Interviewer: A histidine stands out at this site, on a helix beside a stretch rich in glutamates and leucines. The target is an Hpt domain-containing protein from Calditrichota, and the binder is a nanobody, numbered sequentially along its chain.

Target: MHDTIIDQQELMERIGGDMELLEELLELFEEDYPELLASIQHAIEIQDGESLKRSAHTLKGAVGNFAALKAHALAFELEKKGEAGDFSDASTLLTQLESAIHEFKDALKALAPSV

Starting nanobody: QVQLVESGGGLVQAGGSLRLSCAASGFTFSRARMAWYRQAPGKEREWVAAIRSSGSRTRYADSVKGRFTISRDNAKNTVYLQMNSLKPEDTAVYYCNVLTMSEDGQYQQYWGQGTQVTVSA

Co-folded model of the target and the binder:
Amino acid sequence: MHDTIIDQQELMERIGGDMELLEELLELFEEDYPELLASIQHAIEIQDGESLKRSAHTLKGAVGNFAALKAHALAFELEKKGEAGDFSDASTLLTQLESAIHEFKDALKALAPSV
Amino acid sequence: QVQLVESGGGLVQAGGSLRLSCAASGFTFSRARMAWYRQAPGKEREWVAAIRSSGSRTRYADSVKGRFTISRDNAKNTVYLQMNSLKPEDTAVYYCNVLTMSEDGQYQQYWGQGTQVTVSA
């Protein structure tokens, strides 16, 4: 299990040290992630494994752009549950994922105060 | 494959206006952040304006604020840059830029080939 909020070395490699790009990526993520979280929540509510898998997969990639290892691992757990049709603990994982997303966003703002 | 094709550049006198267009294909335009950059001879490419995927928020570089307007038409897969009160300092190649998310969640950046804007004194 990854407790690392952001791997800063990996993040800088991904963005090539371009802090302007990081700001643009974070803005785009802010627009995108609420719908992805809502899709995951809905898939859990109606127990739709395929929708859970797809939405979690997309959110996993989205947080991965920031090397957000903790959020990435939580999204991966939800993706695996969707693949298996296993909804046990899915709501708890989603709550943890929401918290991890707030944690890494706060960490990014600390790295790039102009964000 | 992603394609961005700019048009509308040309020669204009200072104080004049031009409207740039960027026709886009090969990605989900309605979910993409579109932007304009420019590059003057001998200078680094600089950001000019950006518009969010929904069109709800626009941002501008200080040097163009109040003179340029970015807009998008999602039905036509096109982004525009209306350039008013043009100055010789606006002379540059203008590039359309997209930042979009794939189905796997990966953010990807693509560039057009550019259109020349020349503003004479």

How do they meet?

Designer: The histidine is target H57, touched by D104 in the binder's CDR3. From that loop, L99 and Y107 lie against target L25 and L28. Arginines in CDR1 and CDR2 pair with target E24, E27, E31 and E35. All structures and effects here come from computer prediction rather than measurement.

Interviewer: What does R33Y/D104Y, in CDR1 and CDR3, do?

Designer: Predicted binding is about unchanged, so the parent, the best design so far, stays. Y33 trades a salt bridge with target E24 for broader packing and a hydrogen bond to E27. Y104 still touches target H57 but loses its hydrogen bond. Gains and losses may cancel.

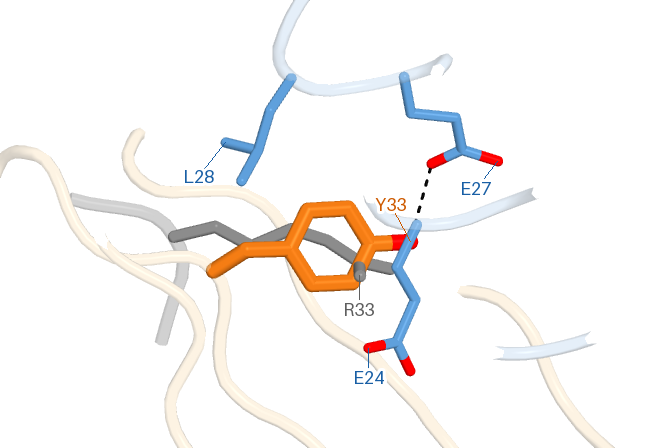
R33Y near target E24, E27 and L28, with the old side chain gray, the new one orange and target residues blue. Dashes in these pictures mark polar contacts in a single prediction; some don't hold up in repeat predictions, and the text doesn't count them.

Interviewer: And L99I/Q106P, both in CDR3?

Designer: This variant is predicted to weaken binding. I99 shifts from target E24 toward L21, and P106 only grazes the surface, as glutamine did. Binder E103 and G105 lose backbone hydrogen bonds to target T58, A62 and N65, perhaps because proline constrains the loop.

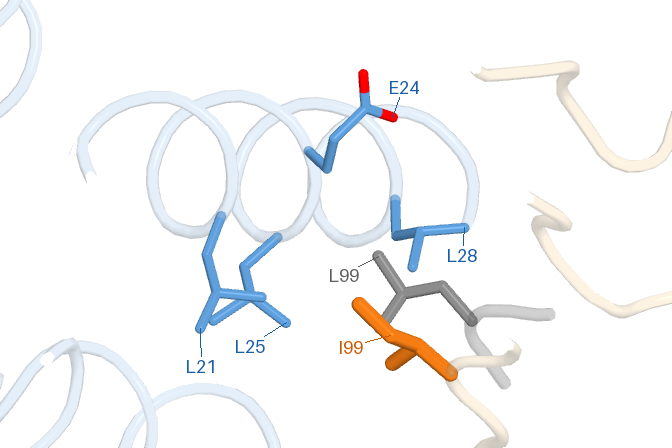
L99I beside target L21, E24, L25 and L28.

Interviewer: What about L99V/D104N/Y107E, in the same loop?

Designer: Together they are predicted to weaken binding. The shorter V99 hardly reaches the target leucines, and N104 lacks the hydrogen bond to H57. E107 gives up the tyrosine's contacts with target L28, F29 and D32. An acid seems ill suited to this greasy patch with acidic edges, though no edit is isolated.

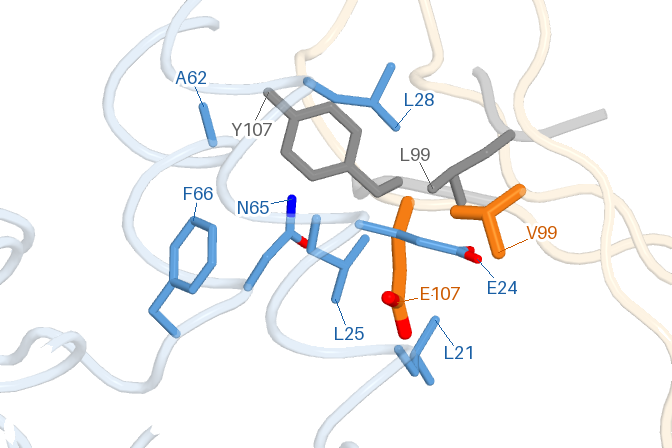
Y107E and L99V with target L21, L25, L28, N65 and F66.

Interviewer: How does R52I fare in CDR2?

Designer: It is predicted to strengthen binding and becomes the parent. The salt bridge with target E31 goes, but isoleucine packs against both E27 and E31, and binder R33 now meets target L28. Glutamate has a nonpolar stem, and covering it may be worth more here than pairing with its charge.

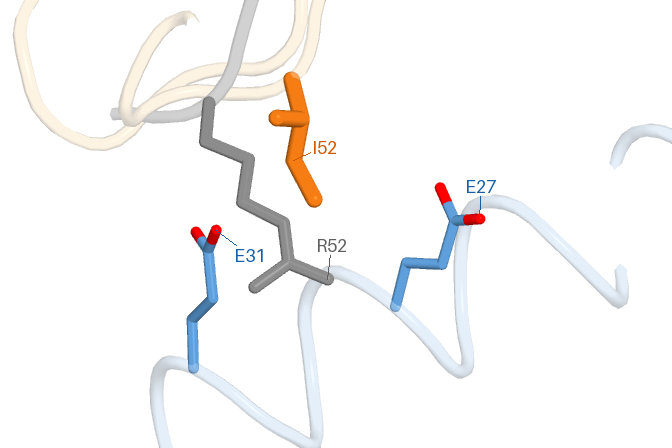
R52I beside target E27 and E31.

Interviewer: What does L99I do alone?

Designer: It makes no real difference to predicted binding and is not kept. Isoleucine holds target L25 and L28 while letting go of E24. Either side chain seems acceptable, which casts suspicion on the proline in the earlier pair.

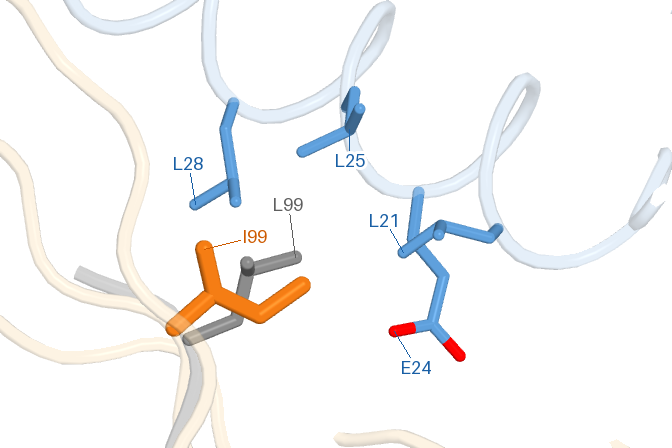
L99I with target L21, E24, L25 and L28.

Interviewer: And S53G/S54R in CDR2, combined with L99I?

Designer: That combination is predicted to strengthen binding, and all of it carries forward. G53 loses serine's hydrogen bond to target E31, but R54, replacing a serine that scarcely touched, hydrogen-bonds to E31 and forms a salt bridge with E35. Binder G55 also bonds to E31, and I52 reaches target E24 and L28. I99 packs only against L25 and was neutral alone, so the CDR2 pair probably supplies the gain.

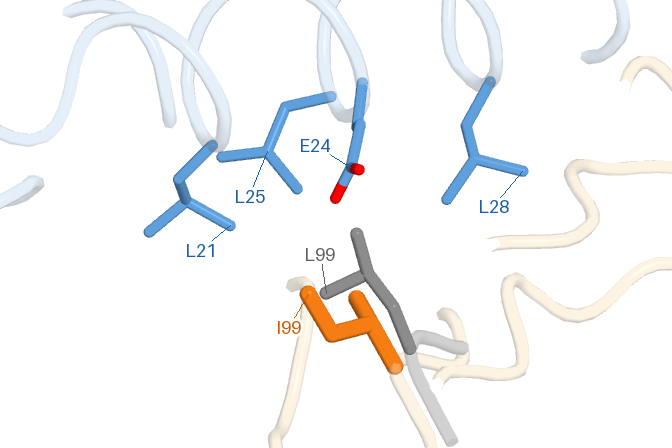
L99I in this variant, near target L21, E24, L25 and L28.

Interviewer: Where does R54N/R57K/E103R, across CDR2 and CDR3, lead?

Designer: Binding is predicted to weaken. N54 has no lasting hold on target E31 or E35, and K57 touches E27 without arginine's salt bridge. R103 keeps the bond to target T58, which comes from the backbone. The CDR2 losses are the likelier cause.

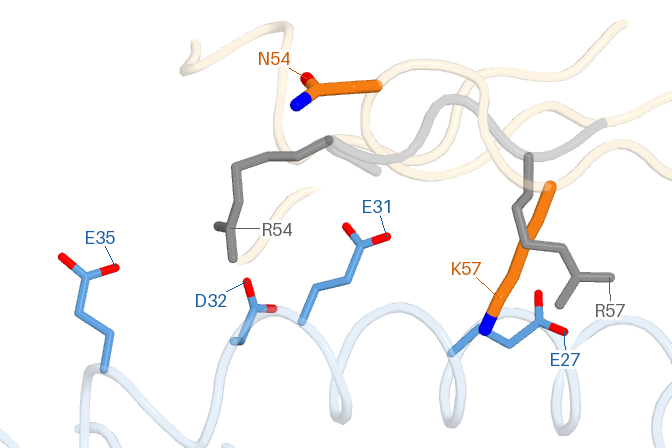
R54N and R57K with target E27, E31, D32 and E35.

Interviewer: What about G53A/R59K in CDR2?

Designer: These edits are predicted to weaken binding. Lysine preserves the salt bridges with target E20, E23 and E27, and alanine, like glycine, makes little contact. However, binder I52 leaves target L28, and R54 loses E35. Even a methyl group at 53 may disturb the loop.

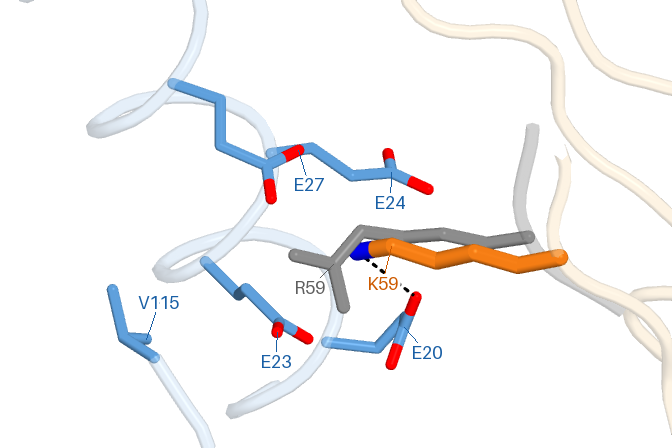
R59K facing target E20, E23, E24 and E27.

Interviewer: And R59M in CDR2 with I99E/Y107N in CDR3?

Designer: The variant is predicted to weaken binding sharply. No reliable bound arrangement emerges, so new contacts cannot be described. It removes a positive charge facing the target's glutamates, puts an acid where I99 met target L25 and discards the tyrosine ring. Any of these could contribute.

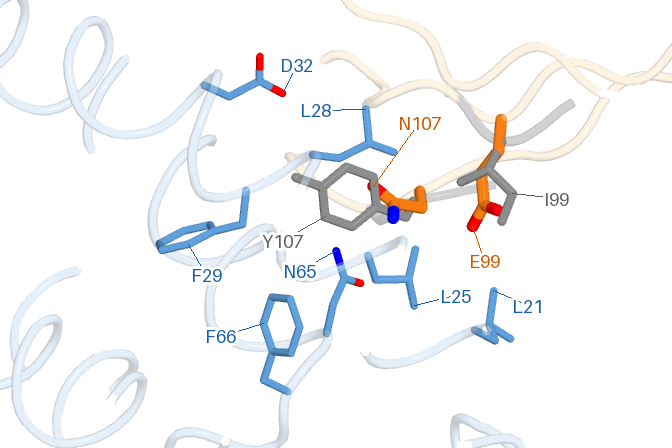
Y107N and I99E shown with target L21, L25, L28, D32 and N65.

Interviewer: What happens with G53Y alone?

Designer: It is predicted to weaken binding. Tyrosine packs against target E31, which glycine only brushed, but binder I52 loses E24. R54 swaps its salt bridge from target E35 to E31 and loses a backbone hydrogen bond. As with alanine, a side chain here seems to unsettle its neighbours.

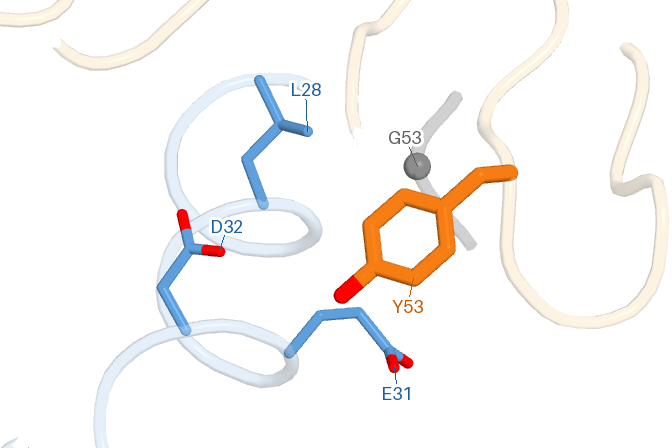
G53Y near target L28, E31 and D32.

Interviewer: How about Q108V, late in CDR3?

Designer: Predicted binding holds level, and the parent stays. Neither residue makes a consistent contact with the target. Binder R59 loses its salt bridge with target E27, at no evident cost.

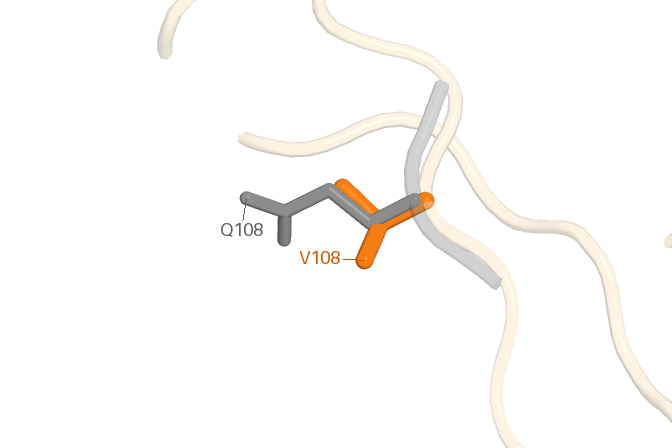
Q108V, with no target residue close enough to be drawn.

Interviewer: And A32L/I52V/Q106H, one edit in each CDR?

Designer: They are predicted to weaken binding. The smaller V52 no longer reaches target E27, while binder L32 and H106 stay as peripheral as their predecessors. Binder G55 and Y107 lose hydrogen bonds to target E31 and D32. New framework contacts with target D18 and E24 apparently do not compensate.

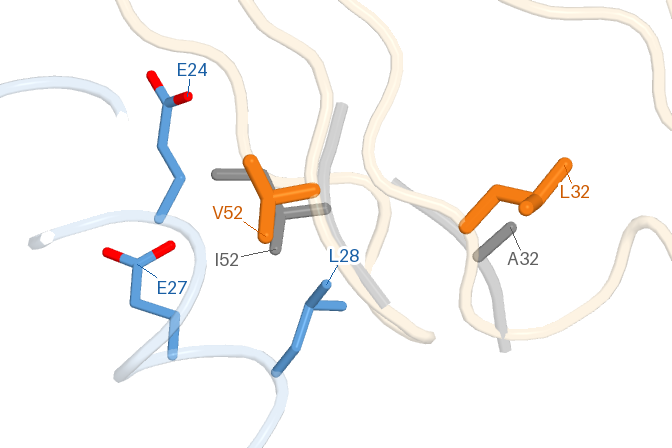
I52V and A32L beside target E24, E27 and L28.

Interviewer: What does I52E/Y107R do?

Designer: This pair is predicted to weaken binding greatly. E52 brings negative charge close to target E27 and E31, where isoleucine offered a nonpolar surface. R107 gains a salt bridge with target D32 but loses contact with F29 and F66. Repulsion and the missing ring are both plausible causes.

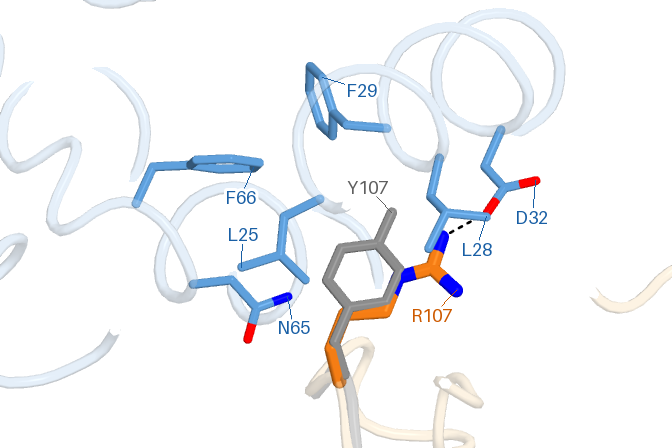
Y107R among target L25, L28, F29, D32, N65 and F66.

Interviewer: And D104E?

Designer: Binding is expected to stay much the same, so the parent keeps aspartate. The longer glutamate rests against target H57 without the hydrogen bond, suggesting that this bond contributes little.

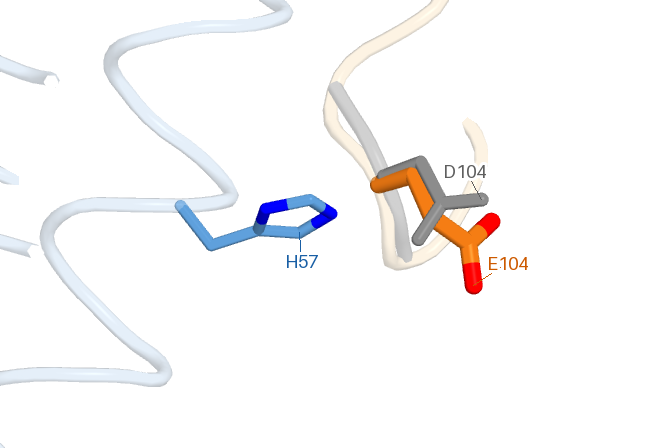
D104E beside target H57.

Interviewer: What about R33N/R59N, in CDR1 and CDR2?

Designer: Predicted binding weakens by a wide margin. N33 still touches target L28 but loses the salt bridge with E24, and N59 no longer engages E20, E23 or E27. Binder I52 also loses its packing. Short, neutral side chains probably leave this acidic helix without enough countercharge.

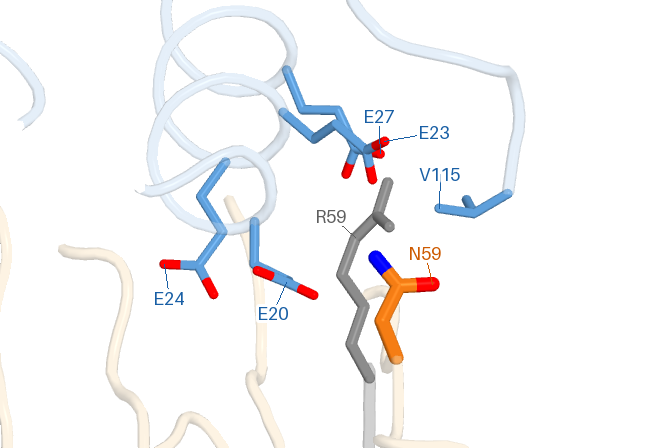
R59N opposite target E20, E23, E24 and E27.

Interviewer: How does G55K/Q106L, in CDR2 and CDR3, turn out?

Designer: It is predicted to strengthen binding and becomes the parent. L106 packs against target G61, which glutamine only skimmed; glycine leaves room on a helix for a nonpolar partner. K55 keeps the backbone hydrogen bond to target E31 and adds positive charge near an acidic surface, though without a salt bridge. Either edit, or both, could be responsible.

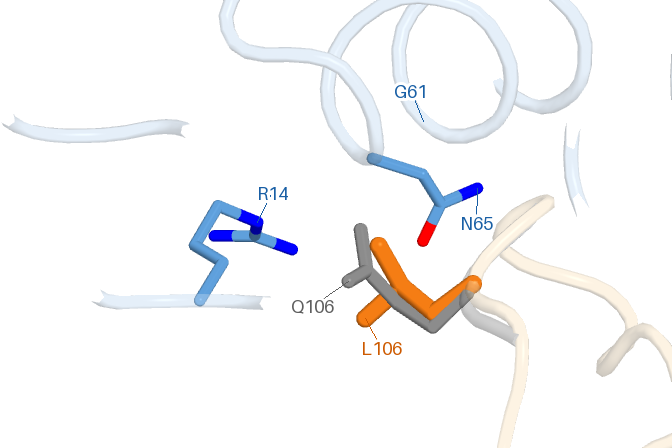
Q106L near target R14, G61 and N65.

Interviewer: And S56G/R57I/T58I, along CDR2?

Designer: There is no clear change in predicted binding, and the variant is not kept. I57 replaces the salt bridge to target E27 with packing, apparently an even exchange. Binder positions 56 and 58 stay off the interface.

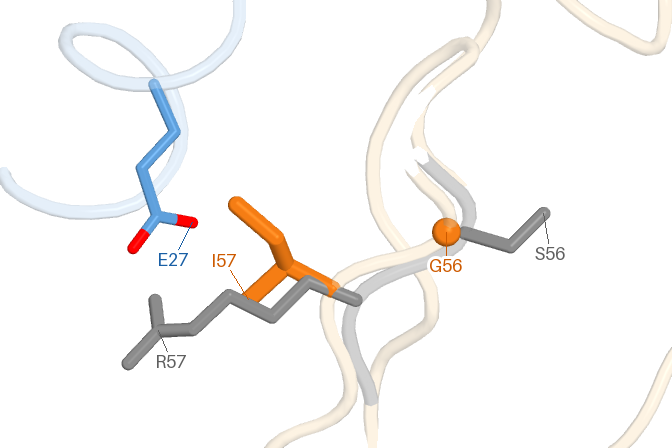
R57I and S56G with target E27.

Interviewer: What if R57I comes with T28D in CDR1 and S102N in CDR3?

Designer: Predicted binding again matches the parent, which stays. I57 lies against target E27, while binder positions 28 and 102 make no stable contact before or after. The charge at 57 seems dispensable.

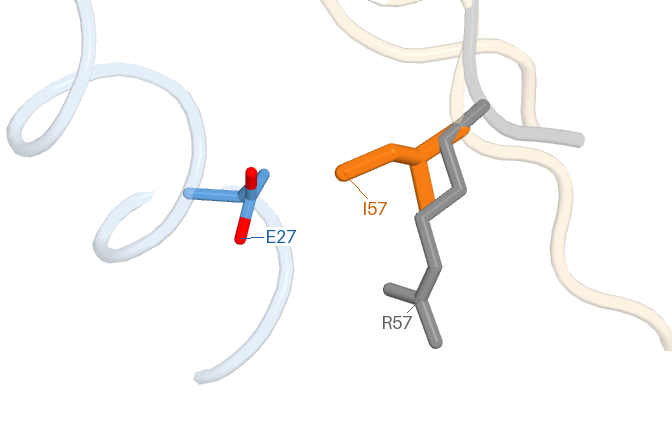
R57I against target E27.

Interviewer: And M34L/R57I/L106P, spanning the CDRs?

Designer: This set is predicted to weaken binding. P106 extends the contact from target G61 to T58, A62 and N65, but binder E103 loses its backbone bond to target T58, as with the earlier proline. I57 now hardly meets target E27, and position 34 remains out of contact. Since R57I was tolerated before, proline is the likelier cause, despite touching more.

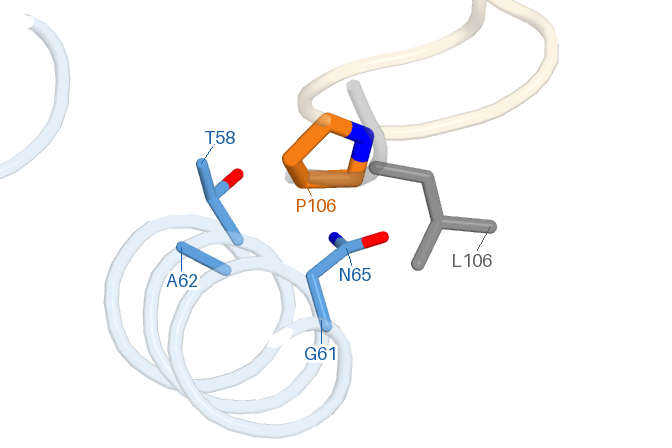
L106P with target T58, G61, A62 and N65.

Interviewer: Which design comes out best overall?

Designer: The one carrying R52I/S53G/S54R/G55K/L99I/Q106L. It is predicted to bind far more strongly than the starting nanobody, with a confidently modelled interface.

Final nanobody: QVQLVESGGGLVQAGGSLRLSCAASGFTFSRARMAWYRQAPGKEREWVAAIIGRKSRTRYADSVKGRFTISRDNAKNTVYLQMNSLKPEDTAVYYCNVITMSEDGLYQQYWGQGTQVTVSA

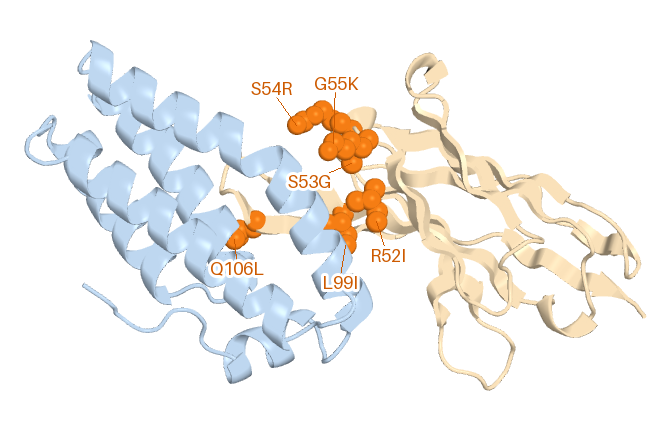
The final complex, with the target pale blue, the binder pale orange and side chains that differ from the start as orange spheres.

Interviewer: So what does this target want from a binder?

Designer: The predictions favor positive charge along the acidic helix, with nonpolar packing beside it. Binder R33 pairs with target E24, R59 with E20, E23 and E27, and R31 with D32 and E35, while R54 holds E31. At binder 52, isoleucine is preferred to arginine and covers target E24, E27 and L28. Glycine is favored at 53, seemingly to let its neighbours settle, and K55 belongs to a favorable pair with L106.

In CDR3, the predictions favor leucine or isoleucine at 99 against target L25, leucine at 106 over G61, and tyrosine at 107, combining nonpolar packing with hydrogen bonds. The backbone of binder E103 and G105 fastens the loop to target T58, A62 and N65. Binder positions 57, 104 and 108 look more tolerant.

The things to avoid are acids at 52, 99 or 107, losing the tyrosine ring, a side chain at 53, proline at 106, and removing the charges at 33 and 59 together. Most of those warnings come from combined edits, so the share of each remains uncertain.